Editing a nanobody against a cupin type-2 domain-containing protein

Our target is a cupin type-2 domain-containing protein: MGIAEAPIEAPRPKRGYTTDAEEVYYFLSGKGIISVDGVETDVSPGTSVWIPAHTEHFYYNTGTEPLKFLYIFARDKYSDVHYCFPGETETA

The starting nanobody, numbered sequentially along its chain, is: EVQLQASGGGLVQAGGSLRLSCAASGSDSKIVSRAWYRQSPGKERELVAKSTRTKDYYADSVKGRFTISNDAAKNTVDLQMNSLKPEDTAVYYCNALSLSISGNIILFRGVWGQGTQVTVSS

Every structure and every verdict on binding here is computed rather than measured.

The first mutant carries L97H and N104T, and in the prediction the pair seems to hurt binding badly. Both sit in the binder's CDR3 loop. Leu97 rests against the target's Asp37 and Pro52, while Asn104 touches target Gly46 and pairs its backbone with Ser48. The mutant cannot be placed reliably on the target, and we can't tell which edit is responsible.

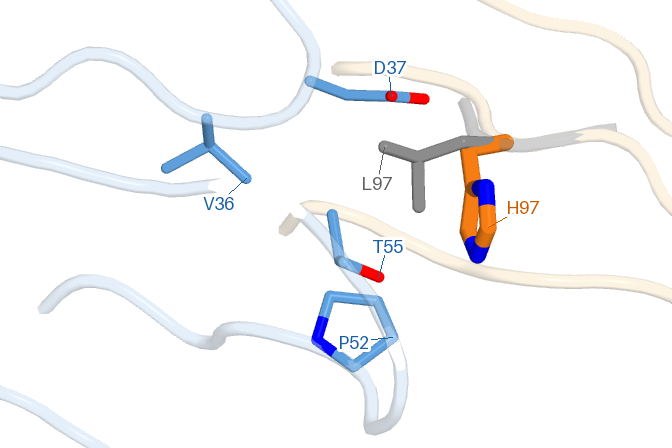
L97H beside target Val36, Asp37, Pro52 and Thr55, with the old side chain gray, the new one orange and the target's residues blue. Dashes in these pictures mark polar contacts in a single prediction; only those that persist from model to model count as bonds in the text.

Back on the starting design, predicted binding with S33D worsens sharply. Ser33, in CDR1, hydrogen-bonds to the target's Asp37. The mutant has no trustworthy pose, but a likely explanation is that it trades a friendly hydroxyl for a negative charge beside another negative charge.

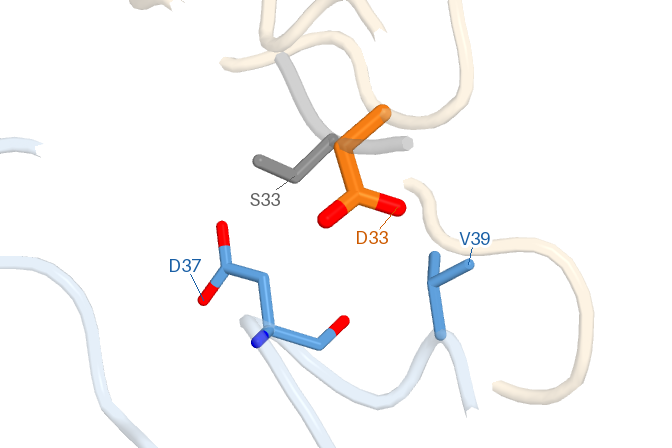
S33D with target Asp37 and Val39.

What happens to predicted binding with K55G and L107H is that it goes up. Lys55, in CDR2, sits near the target's Arg15, so glycine may relieve a repulsion. His107 lies against target Trp50, as the leucine did. Elsewhere, the binder's Ile106 reaches target Thr41, and its Tyr57 loses a hydrogen bond to target Glu56. We can't divide the credit, and both edits carry forward.

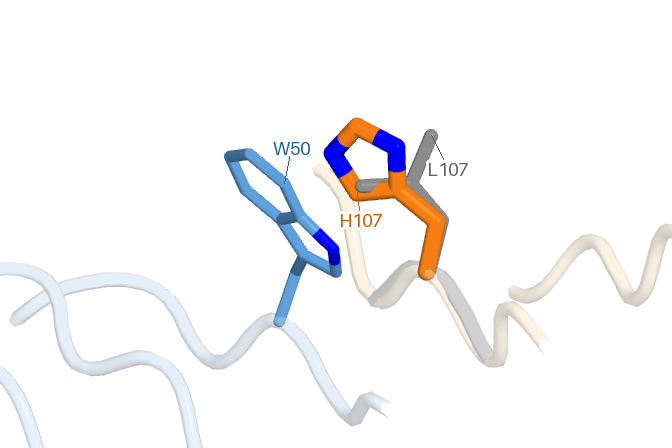
L107H with target Trp50.

Next come K30R, T52V and I106F, which seem to hurt modelled binding greatly compared with the best design so far. Lys30 only grazes target Val39, but Thr52 sits against target Asp37. Ile106 covers the target's Thr41, Thr47 and Val49 while its backbone pairs with Ser48 and Trp50. A ring might crowd that spot, though without a dependable pose this is a guess.

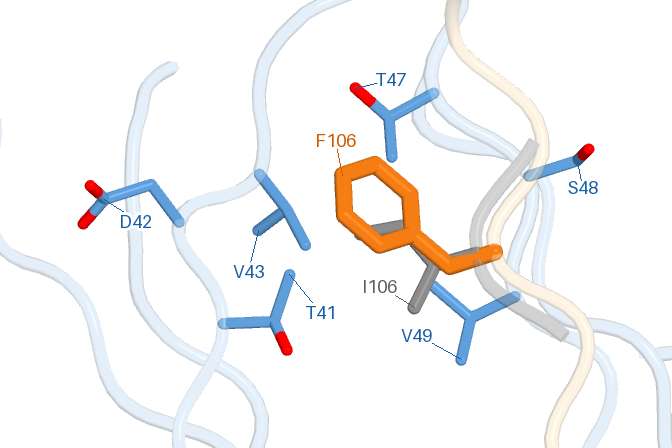
I106F among target Thr41, Thr47, Ser48 and Val49.

Computed binding with T52I alone worsens a great deal. Where the CDR2 threonine nestles against target Asp37, isoleucine only brushes Asp37 and Gly38, and the binder's neighbouring Arg53 loses touch with Gly38. A larger, wholly nonpolar side chain probably suits this acidic turn poorly.

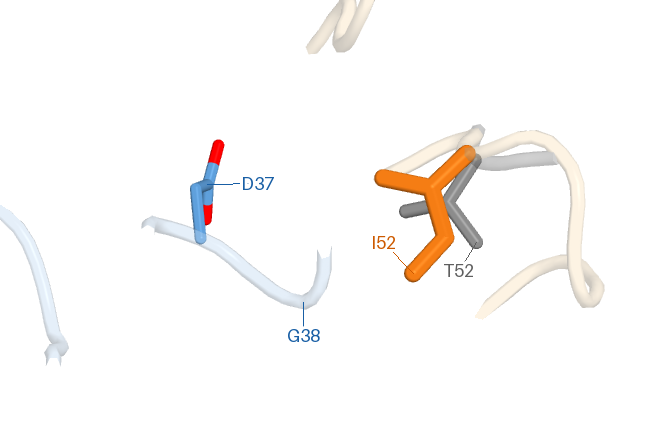
T52I near target Asp37 and Gly38, with the old binder laid onto the new pose.

What happens with G110Y? Predicted binding goes far down. Gly110, in CDR3, hardly reaches target Pro52, whereas tyrosine leans on Pro52 and Thr55 and hydrogen-bonds to Asp37. But the binder's Ser33 and Thr52 lose their packing against Asp37, and Arg53 loses its own against Gly38. The new contacts appear to come at the expense of established ones.

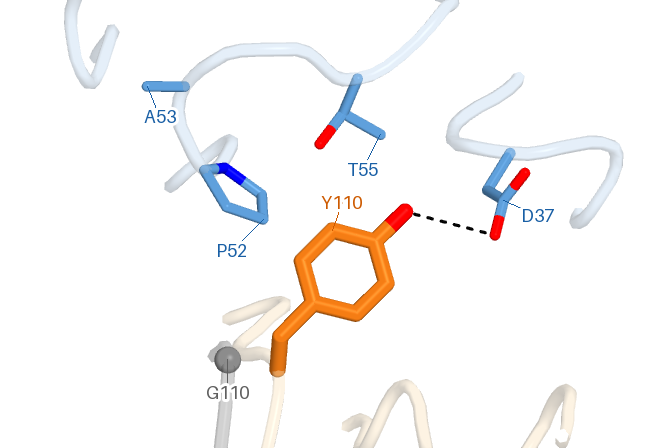
G110Y with target Asp37, Pro52, Ala53 and Thr55.

The combination of S33Y, L97F and I106F seems to do predicted binding serious harm. Ser33 and Leu97 both meet target Asp37, and Ile106 lies on the target's strands. All become aromatic, and no convincing pose emerges. Too much bulk is a reasonable suspicion, but we can't pin it on one position.

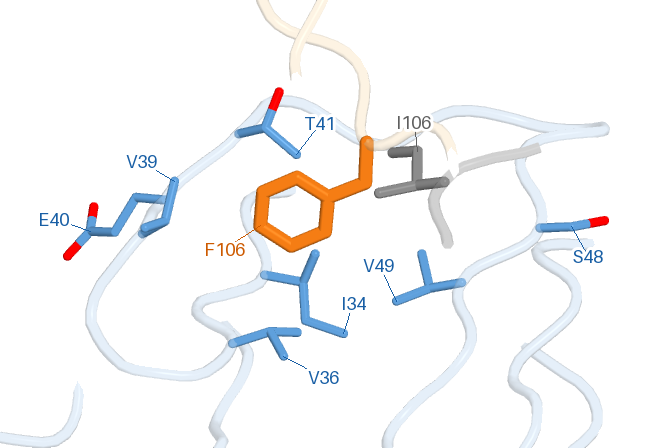
I106F with target Ile34, Val36, Val39, Thr41 and Val49.

Modelled binding with T54L improves. Thr54, in CDR2, makes only glancing contact with target Gly38, while leucine spreads across Asp37, Gly38 and Glu56. Even acidic residues offer carbon atoms to rest against, and the longer side chain seems to find them without costing contacts elsewhere. T54L joins K55G and L107H in the best design so far.

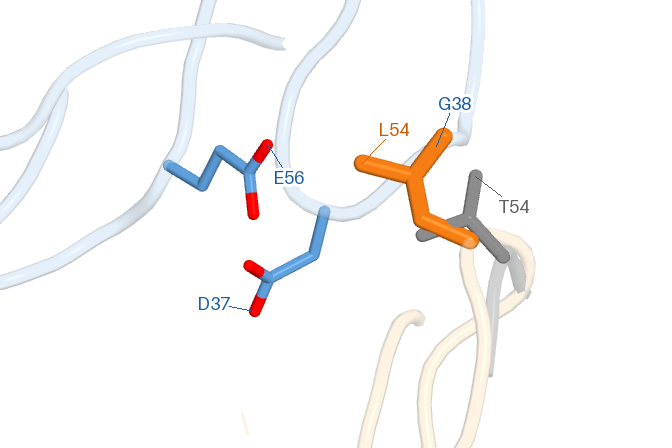
T54L with target Asp37, Gly38 and Glu56.

What happens to expected binding with F108W is that it falls steeply. Phe108, in CDR3, sits on the target's Val36 and Val49, its backbone bonded to that of Trp50. Tryptophan keeps all this and reaches Ile34 too, so the contacts don't explain the loss. Perhaps the larger ring fits only with strain.

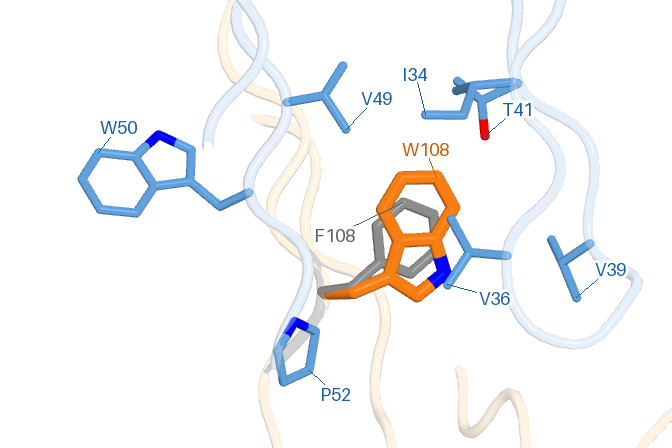
F108W among target Ile34, Val36, Val49 and Trp50.

Together, L54F and Y57E seem to hurt computed binding severely. Phe54 lies on target Gly38 and Val39, giving up the leucine's hold on Asp37 and Glu56. Tyr57 leans on target Arg15, but glutamate finds no lasting partner despite its complementary charge. The binder's Arg53 also loses its backbone hydrogen bond to Asp37, and Thr52 its contact there, suggesting that CDR2 has loosened.

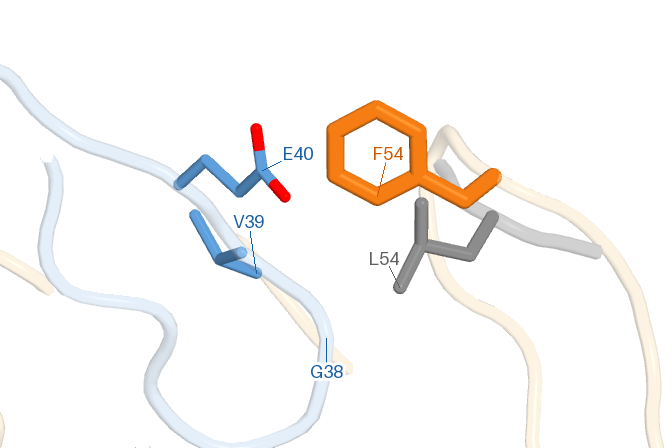
L54F near target Gly38, Val39 and Glu40, with the old binder laid onto the new pose.

Predicted binding with I106Y and F108A gets much worse. Tyr106 keeps the isoleucine's contacts and adds a hydrogen bond to the backbone of target Asp42. Ala108 keeps its backbone pairing and touches target Pro52, but no longer reaches Val36 or Val49, and the binder's Leu97 comes off Asp37. Losing the ring's hydrophobic contact is a plausible cause, though neither edit is tested alone.

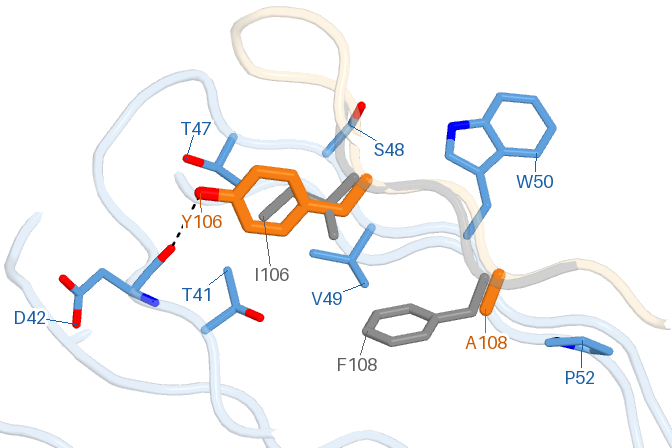
I106Y and F108A with target Thr41, Asp42, Val49, Trp50 and Pro52.

And with T52V, I106L and F108L? Modelled binding goes down a long way, and the pose becomes uncertain. Valine removes the hydroxyl of Thr52, beside target Asp37, while the leucines reshape the surface that meets target Val49. These look like conservative edits, yet together they suggest that being hydrophobic is not enough.

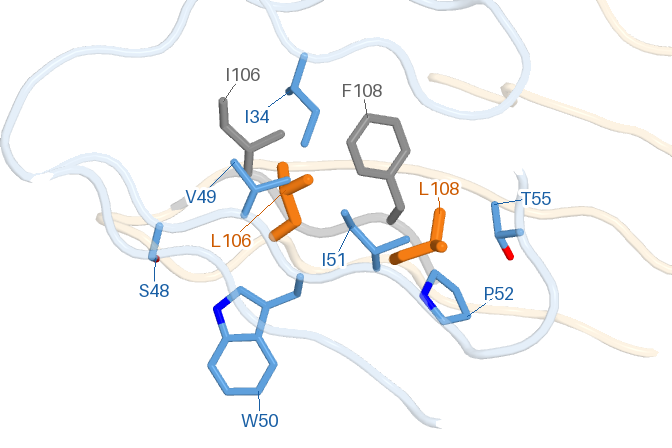
I106L and F108L near target Ser48, Val49, Trp50 and Pro52, with the mutant laid onto the earlier design's pose.

V32L seems to hurt predicted binding, plainly though not drastically. This CDR1 position touches target Val39 whether it holds valine or leucine. The contacts offer no explanation, and the valine stays.

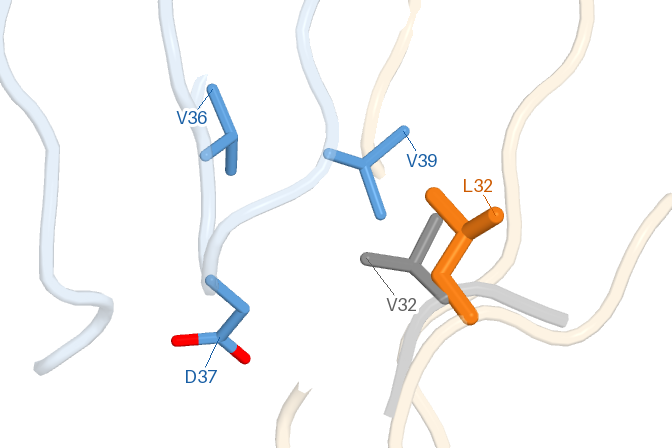
V32L with target Val36, Asp37 and Val39.

Computed binding with S98L, I105V and G110Y improves. All are in CDR3. Position 98 has no stable target contact before or after, and position 105 still just skims target Ser48 and Trp50. Tyr110 rests on target Pro52, which glycine scarcely reached, and hydrogen-bonds to Thr55. Recall that G110Y alone fares very badly, with its hydrogen bond going to Asp37. Here the packing around Asp37 survives. The companion edits, or the Leu54 acquired in between, may let the tyrosine settle differently. All three edits carry forward.

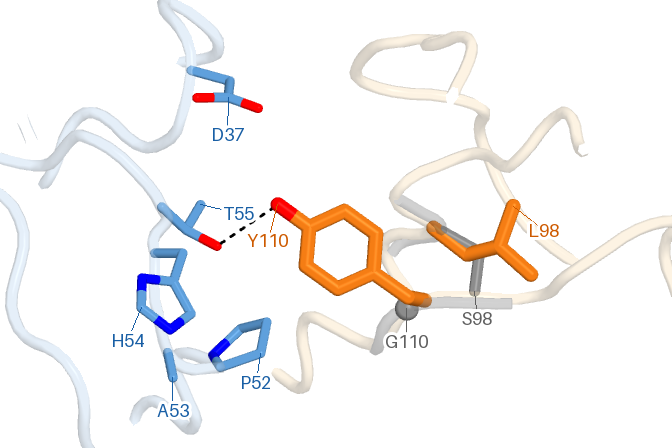
G110Y and S98L with target Asp37, Pro52, His54 and Thr55.

What happens to predicted binding with K50R, T52V and L97F is that it drops heavily. Lys50, in CDR2, forms a salt bridge with target Asp37. Arginine keeps the charge but hardly reaches that partner, and Val52 makes no consistent contact. Phe97 still touches Asp37 but exchanges target Pro52 for Val36 and Val39. The binder shifts, and its Ser33 and Arg53 lose their hydrogen bonds to Asp37. The added hydrophobic contact apparently cannot repay that loss.

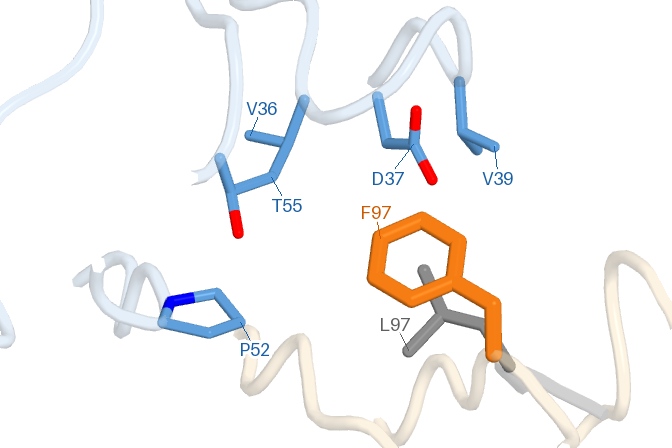
L97F among target Val36, Asp37, Val39 and Pro52.

L54P, N104S and F108H seem to hurt modelled binding badly. Proline reduces the leucine's broad contact to a graze of target Gly38. Ser104 keeps the pairing with target Ser48 and hydrogen-bonds to the backbone of Gly46. The more polar His108 keeps target Val36, adds Pro52 and a further bond to the Trp50 backbone, but loses Val49. Meanwhile the binder's Tyr110 bonds to Asp37 again, as Ser33 and Thr52 lose their packing there and Arg53 its backbone bond. That disturbance may matter, but no single edit can be blamed.

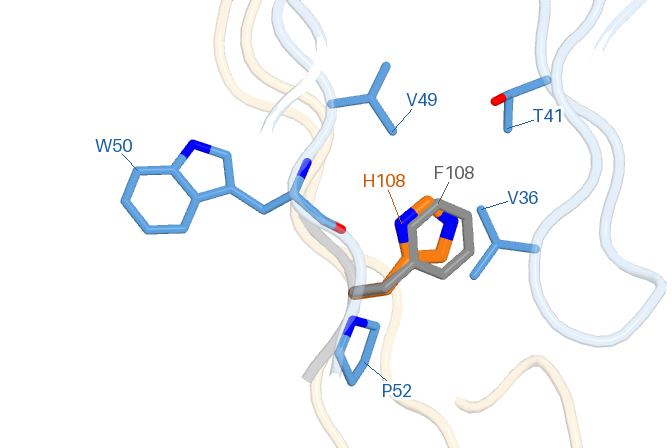
F108H with target Val36, Val49, Trp50 and Pro52.

The best design overall carries K55G, L107H, T54L, S98L, I105V and G110Y. Its interface is confidently modelled, and it is predicted to bind far better than the start.

Here is its sequence: EVQLQASGGGLVQAGGSLRLSCAASGSDSKIVSRAWYRQSPGKERELVAKSTRLGDYYADSVKGRFTISNDAAKNTVDLQMNSLKPEDTAVYYCNALLLSISGNVIHFRYVWGQGTQVTVSS

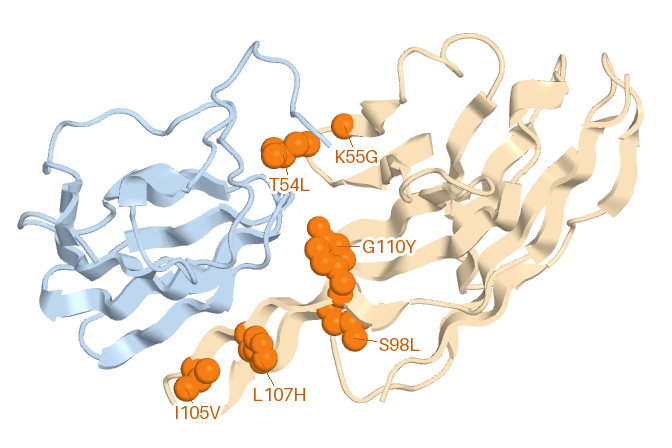
The whole final complex, with the target pale blue, the binder pale orange and the side chains that differ from the start as orange spheres.

So what does this target want? The predictions favor a binder that surrounds the target's Asp37, with a salt bridge from Lys50, a small hydrogen-bond donor at Ser33, a compact polar Thr52 and the backbone of Arg53. Leucines at binder positions 54 and 97 complete that setting, with Val32 against target Val39.

They also favor a CDR3 whose backbone pairs with the target strand at Ser48 and Trp50, through binder positions 104, 106 and 108. Along it, a branched Ile106 and an aromatic Phe108 cover the patch around target Val49, and His107 lies on Trp50. Tyr110 fits in the design where it bonds to target Thr55, and a neutral position 55 may be preferable near target Arg15.

The things to avoid, on these predictions, are a negative charge at binder position 33, a greasy side chain at 52, leucine at 32 and tryptophan at 108. Smaller residues at 108 and rings at 54, 97 or 106 also fare poorly, though only ever alongside other edits. Above all, be wary of a new contact that loosens the binder's grip on Asp37.